# Side-chain replacements in a minibinder for a VapC ribonuclease

Our target is a VapC toxin family PIN domain ribonuclease from unclassified Comamonadaceae.

Target sequence: MSLVTFGELRYGAEKSQQRTKALEALDHLRGLIPVIPADSAVAESYGTVRVHLERAGTPIGNNDLWIAAHALALNLTLISNSTREFERVPRLKLDNWVD

Starting binder: QKYRPAKFDLSGGIDFDDEESIKSSINYLIAIAIYAVGINPSDIDYSKIKTFEDYVQFLKDNGLLEKFKDFVKNSKYIKQ

Structure prediction before any mutation:
Amino acid sequence: MSLVTFGELRYGAEKSQQRTKALEALDHLRGLIPVIPADSAVAESYGTVRVHLERAGTPIGNNDLWIAAHALALNLTLISNSTREFERVPRLKLDNWVD
Amino acid sequence: QKYRPAKFDLSGGIDFDDEESIKSSINYLIAIAIYAVGINPSDIDYSKIKTFEDYVQFLKDNGLLEKFKDFVKNSKYIKQ
């Protein structure tokens, strides 16, 4: 999973009323779908994509933008059910394994 | 086929206090098992898989845990 996605999952676990149980659940999920590391190439892609989307008048959420930039920088296919937002990102490879 | 995995999106996070949020995440993992390691959807007892620990145990009981991990590691996909 993207580093940004893990950040959102960790936030969800930290705010849970059963924090310890939620962190254990997250540990199981992380063991199945490891966090993919990011380097400065992700930040370069972020800048390029952000300017493109702003000029096209089709912005996406900031977290989604980082997730898209991560996939682009590593030349990976992004697996997501939120294809409408990500379809706006140029050259991003998308798939949805549930459909 | 009796059940179809529900669509879900990890990029919005998981509400660990919400059973439907957890169920949606598990259904995504089940979809990965169907597509990646070839489990027949009709062979899955969805009533026994309510937690992520249950899902890990489901893979172990079917001898698929290492195959699933290998698929994810060797994939050219980034999971949202």

Every structure here is a model, and every effect on binding is a computed estimate that no experiment has checked.

## The binder's helices and the loop before them

We begin with L65→A in the binder's third helix, and predicted binding is reduced. In the parent, our best design so far, L65 only grazes target L32. The mutant has no reliable pose, so we can only infer that leucine helps support the helices.

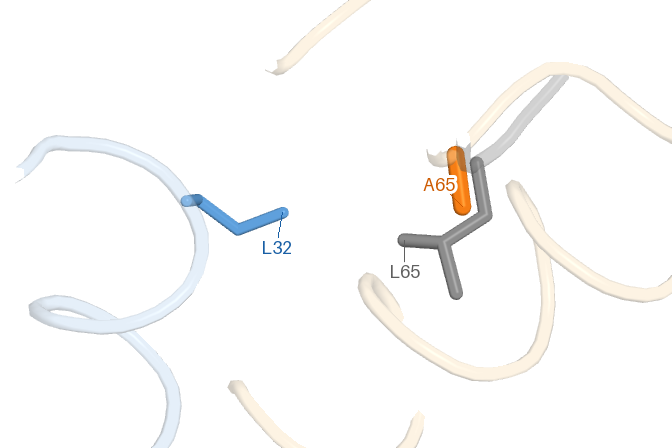
Binder L65→A near target L32, with the old side chain gray, the new one orange and the target blue. In every panel, a dashed line is a polar contact in that particular model; the discussion ignores those that don't recur across predictions.

F68→N with F71→L, in the same helix, scores far below the parent. F68 rests against target L32 and F71 against target W97, and without these rings the binder cannot be placed confidently. Polar asparagine seems a poor partner for leucine, but the pair cannot tell us which replacement matters.

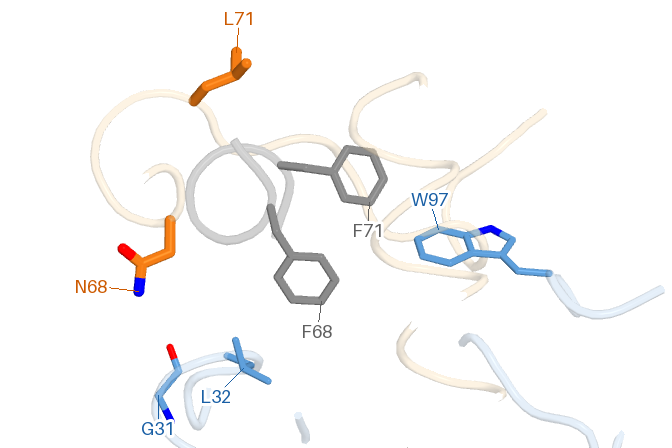
F68→N and F71→L, laid onto the parent's pose, with target G31, L32 and W97.

With F71→V alone, predicted binding is unchanged, and we keep the parent. Valine loses the contact with target W97, while binder I32 gains one with target I33. The ring at 71 looks dispensable, which turns suspicion toward position 68.

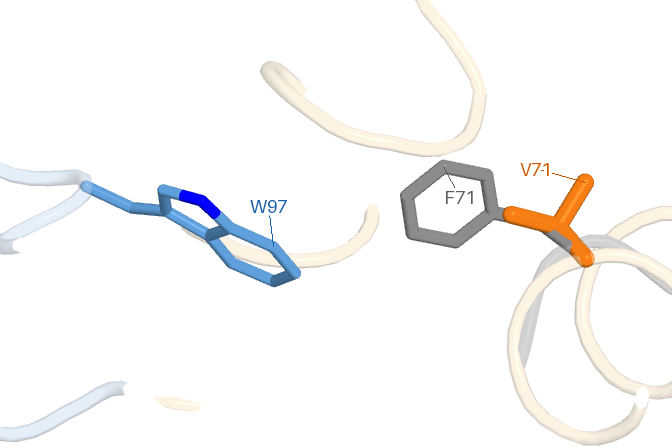
F71→V beside target W97.

G13→Q, in the loop after the binder's first strand, also scores about level. Glycine brushes target E8 and L9, and glutamine finds no lasting partner. Binder Y28 picks up target V98, with no evident benefit.

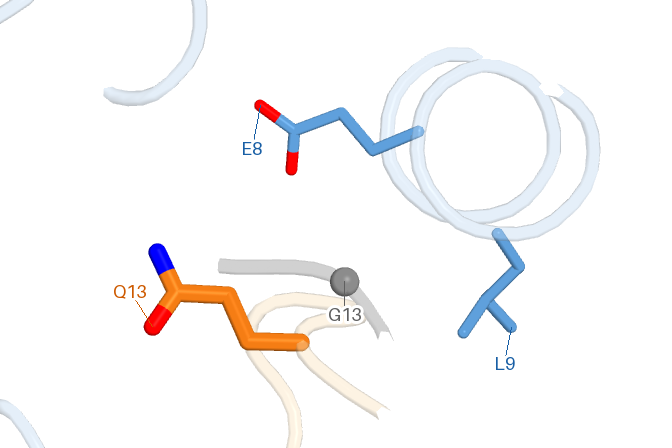
G13→Q near target E8 and L9.

The mutant with A6→Y and D17→T is predicted to bind worse. Strand residue A6 has no stable contact, but loop residue D17 hydrogen-bonds to target S16 and the backbone of Q17. Threonine may be unable to stand in for that carboxylate, although the pose is uncertain and the bulky tyrosine could also be responsible.

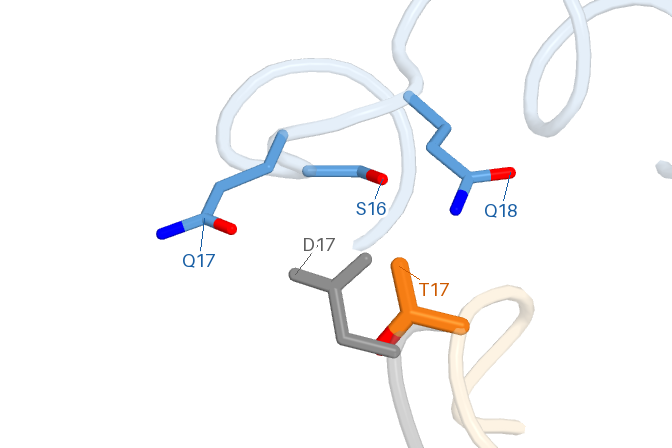
D17→T with target S16, Q17 and Q18.

L59→I, in the second helix, is disfavored by the calculation. Leucine makes only glancing contact with target L32, and the mutant yields no trustworthy pose. Branching nearer the backbone may disturb the helix, but the contacts leave the result unexplained.

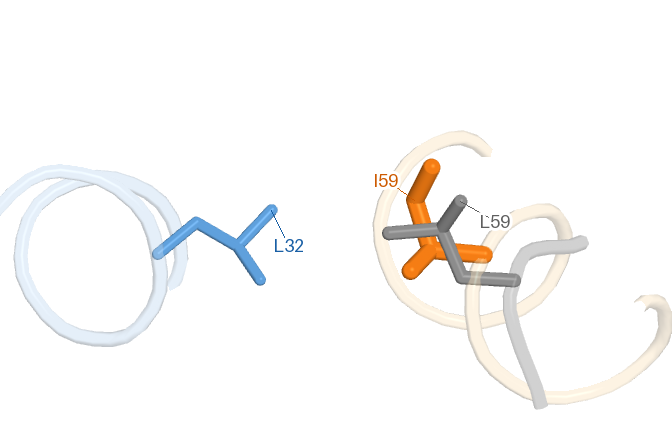
L59→I near target L32.

Combining G13→D with I44→L leaves predicted binding essentially unchanged. Neither new loop residue holds on to the target, though binder L10 now meets target L29 and binder Y28 meets target V98. Position 13 appears tolerant of polar side chains.

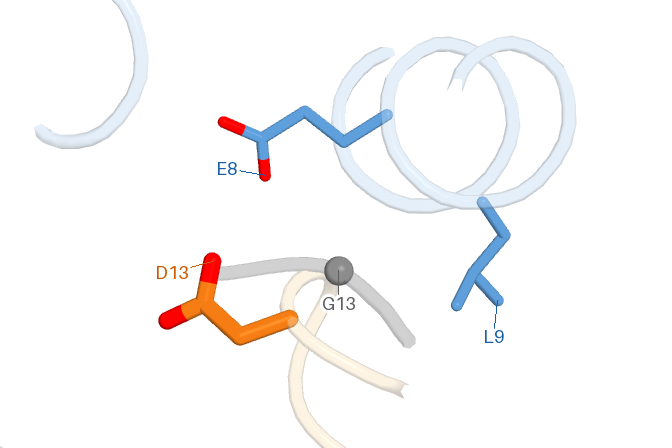
G13→D near target E8 and L9.

F68→G scores far below the parent. Glycine removes the ring that covers target L32, and no dependable pose remains. This time the replacement stands alone, so F68 matters in these models, probably through both its hydrophobic contact and its support of the helix.

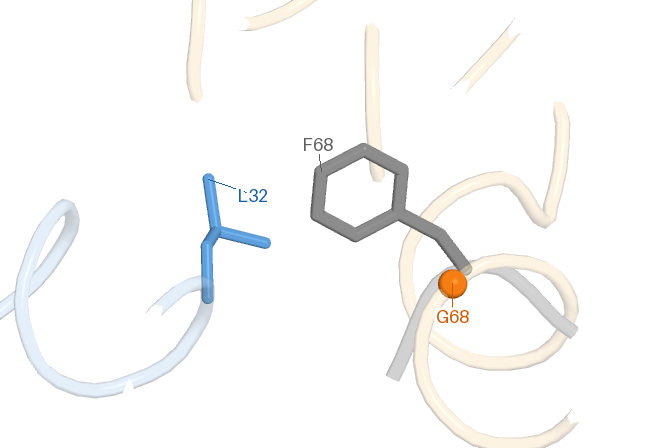
F68→G, laid onto the parent's pose, beside target L32.

For F16→M with E53→S, predicted binding is reduced. The binder's F16 lies on target G12, A13, A22 and A25, small helical residues that leave room for a flat ring, while its E53 leans on target H28. Flexible methionine or short serine might cover these surfaces less well, but the mutant's pose is too uncertain to say.

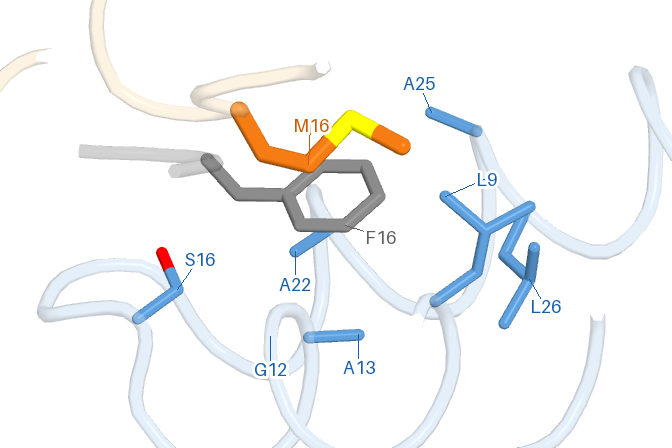
F16→M among target L9, G12, A13, S16, A22, A25 and L26.

## The target's helical face and strand edge

F16→W with I78→F is predicted to bind better. Tryptophan keeps the old ring's partners, reaches target L26 and hydrogen-bonds to the backbone of target L9, which phenylalanine's ring cannot do. In the binder's tail, F78 keeps isoleucine's place against target S2, I36, H70, A71, L76 and L78, adds L74, and preserves backbone bonds to target T77 and I79. Either larger side chain could explain the gain, and we carry both into the new parent.

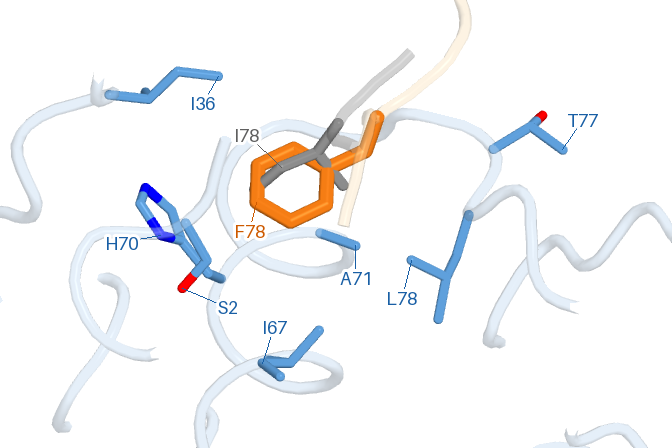
I78→F with target S2, I36, I67, H70, A71, T77 and L78.

Y55→L, in the second helix, scores below this parent. Leucine still touches target L32, but binder F8 loses target V98 and binder Q80 loses hydrogen bonds to target S2 and T5. The broader tyrosine may help position the whole binder.

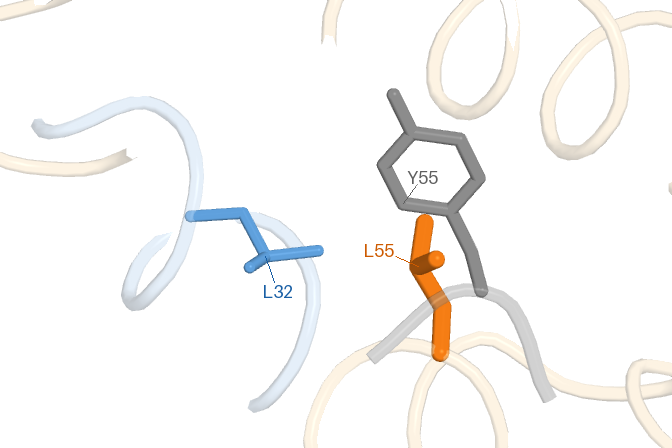
Y55→L against target L32.

The calculation also disfavors L10→Y. This loop position trades its contact with target T5 for one with target L29, and binder Q80 loses its backbone bond to target S2. Perhaps the ring is too bulky to leave its neighbors undisturbed.

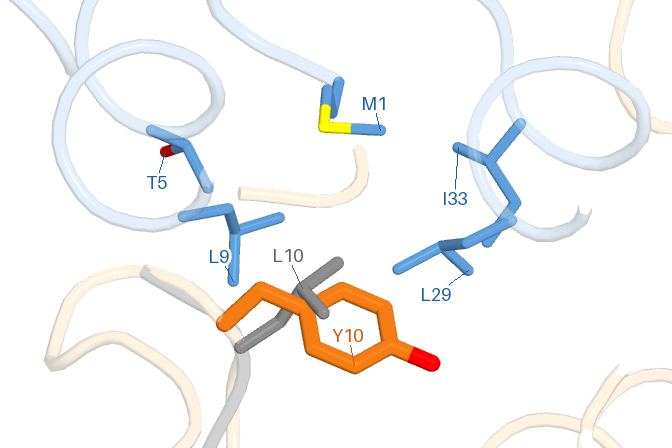
L10→Y with target M1, T5, L9, L29 and I33.

With K7→L, in the first strand, predicted binding is improved, and we have a new parent. Lysine has no persistent contact, whereas leucine nestles against target M1 and L76 and forms backbone bonds with target T77 and I79. The pose shifts: binder P5 and F8 gain backbone bonds to target T77 and M1, respectively, while binder K76 and Y77 let go of target T77. The binder's first strand now occupies the edge its tail used to hold, plausibly because leucine is easier to bury there than a charge.

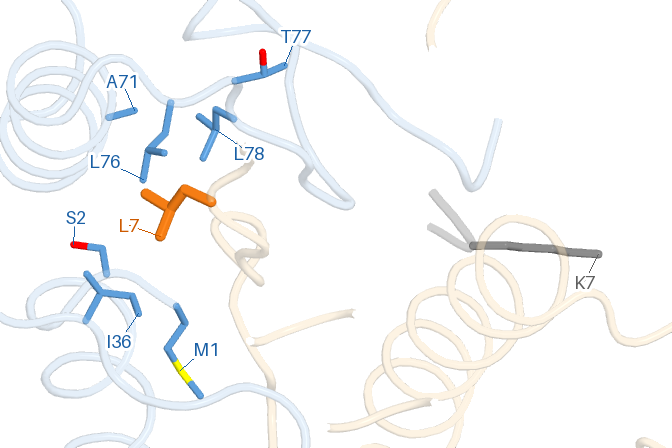
K7→L with target M1, S2, I36, A71, L76, T77 and L78, the old binder laid onto the new pose.

L10→H with Y28→N is predicted to bind much worse. Histidine keeps target L29 and adds L9 and W97, so extra contacts are no guarantee. In the binder's first helix, Y28 spans target I79, S80, N81 and V98 and hydrogen-bonds to the I79 backbone; asparagine gives all that up and touches only target W97. Binder F8 and D9 also lose bonds to the target's N-terminus. Losing tyrosine is a likely cause, but burying polar histidine could cost too.

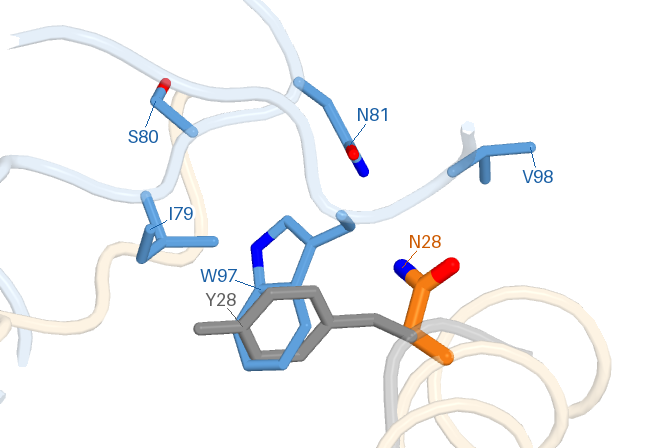
Y28→N with target I79, S80, N81, W97 and V98.

## Around target I36, W97 and L29

K76→Q, in the third helix, scores above the parent and is carried forward. In this pose lysine has no regular partner. Glutamine hydrogen-bonds to the backbone of target M1 and P34 and lies against target I36. Its neutral amide seems well suited to exposed backbone beside a hydrophobic side chain.

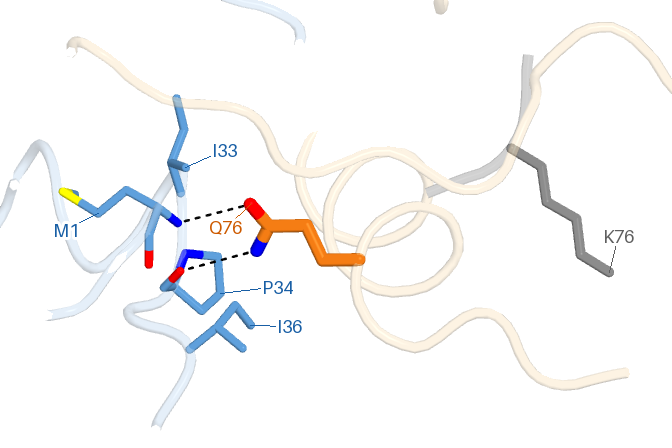
K76→Q with target M1, I33, P34 and I36, the old binder laid onto the new pose.

R4→P with Y35→R is favored by the calculation, so both join the parent. Proline gives up a salt bridge to target D95 and just skims target T77. In the first helix, R35 retains tyrosine's contact with target W97 and adds a hydrogen bond to its backbone, while binder Y3 also settles against that tryptophan. Arginine can lie along a ring while donating hydrogen bonds, and proline may stiffen the loop, but we cannot separate their effects.

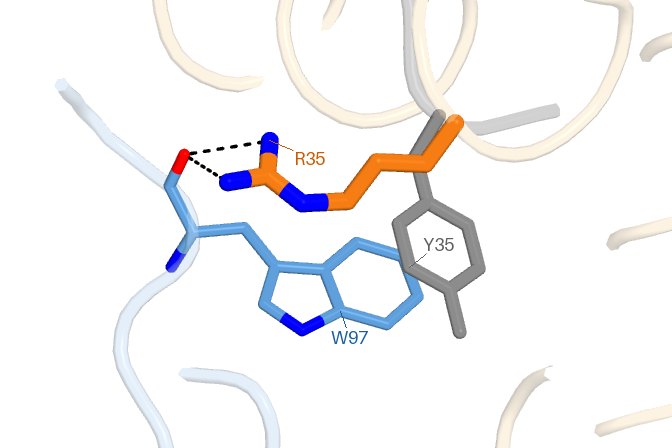
Y35→R beside target W97.

For L7→W with Q76→W, predicted binding is sharply reduced. W7 keeps leucine's contacts and extends to target S2, H70 and L74. W76 stays on target I36 but loses glutamine's hydrogen bonds, and binder Y77 comes away from I36. Crowding, the missing bonds, or both may be responsible.

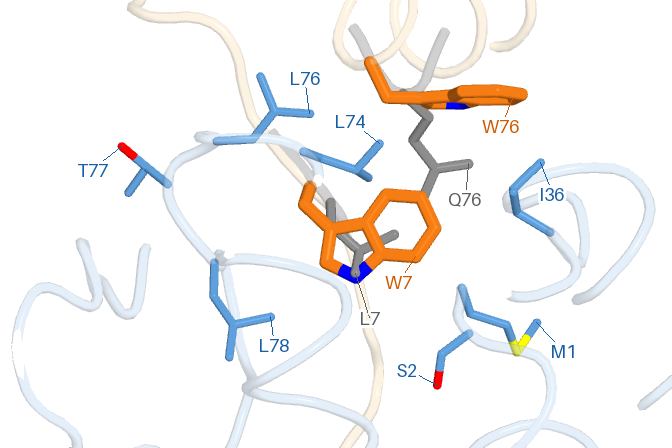
L7→W and Q76→W with target M1, S2, I36, L74, L76, T77 and L78.

L29→A, in the binder's first helix, scores far below the parent. The binder's leucine presses against the target's L29 and I33, and alanine holds neither. Binder F8 and D9 again lose bonds to the target's N-terminus, suggesting that this hydrophobic contact also steadies the strand.

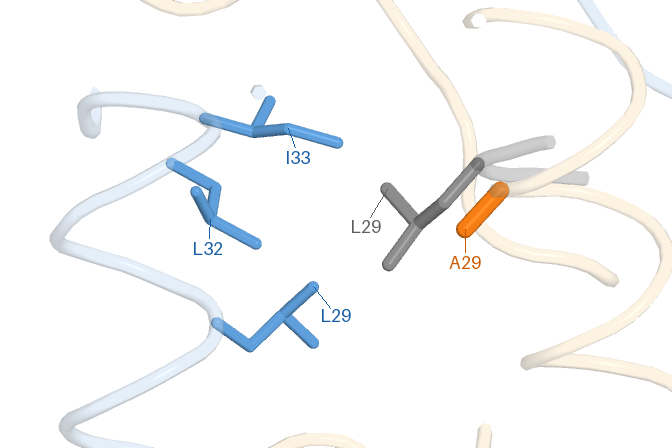
Binder L29→A facing target L29, L32 and I33.

## What this target wants from a binder

The best design carries R4→P, K7→L, F16→W, Y35→R, K76→Q and I78→F. It is predicted to bind far better than the starting binder, and its interface is modeled with confidence.

Final binder: QKYPPALFDLSGGIDWDDEESIKSSINYLIAIAIRAVGINPSDIDYSKIKTFEDYVQFLKDNGLLEKFKDFVKNSQYFKQ

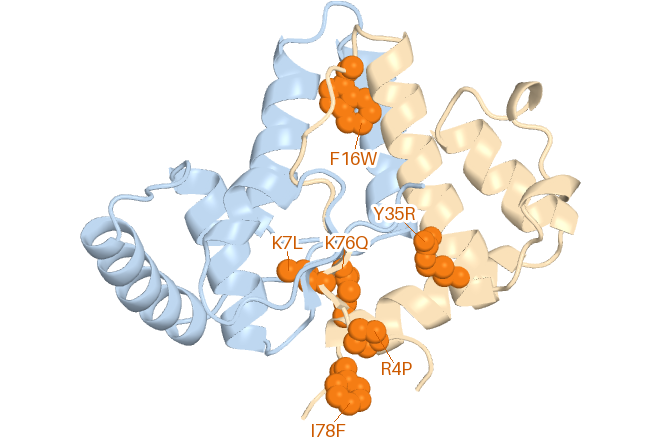
The final complex, with the target pale blue, the binder pale orange and the side chains that differ from the start as orange spheres.

The predictions favor a binder strand paired with target T77 and I79, with leucine at binder position 7 tucked among target M1, I36, A71, L76 and L78. On the target's helical face, they favor substantial hydrophobic side chains: binder L29 against target L29 and I33, and binder Y55 and F68 against target L32. Binder L59 and L65 are worth keeping despite their slight contacts.

Around this core, the calculation favors side chains that both pack and hydrogen-bond. Binder Q76 has the clearest support. Binder W16 on the target's small helical residues, D17 at target S16, Y28 at target I79 and R35 at target W97 fit the pattern, though each is tested only in a pair. F78 ends up without a steady target contact, and binder positions 13 and 71 look tolerant.

The models argue against shrinking binder L29, Y55 or F68, putting tyrosine at 10, or placing tryptophans at both 7 and 76. They also discourage trading well-placed backbone hydrogen bonds for sheer bulk.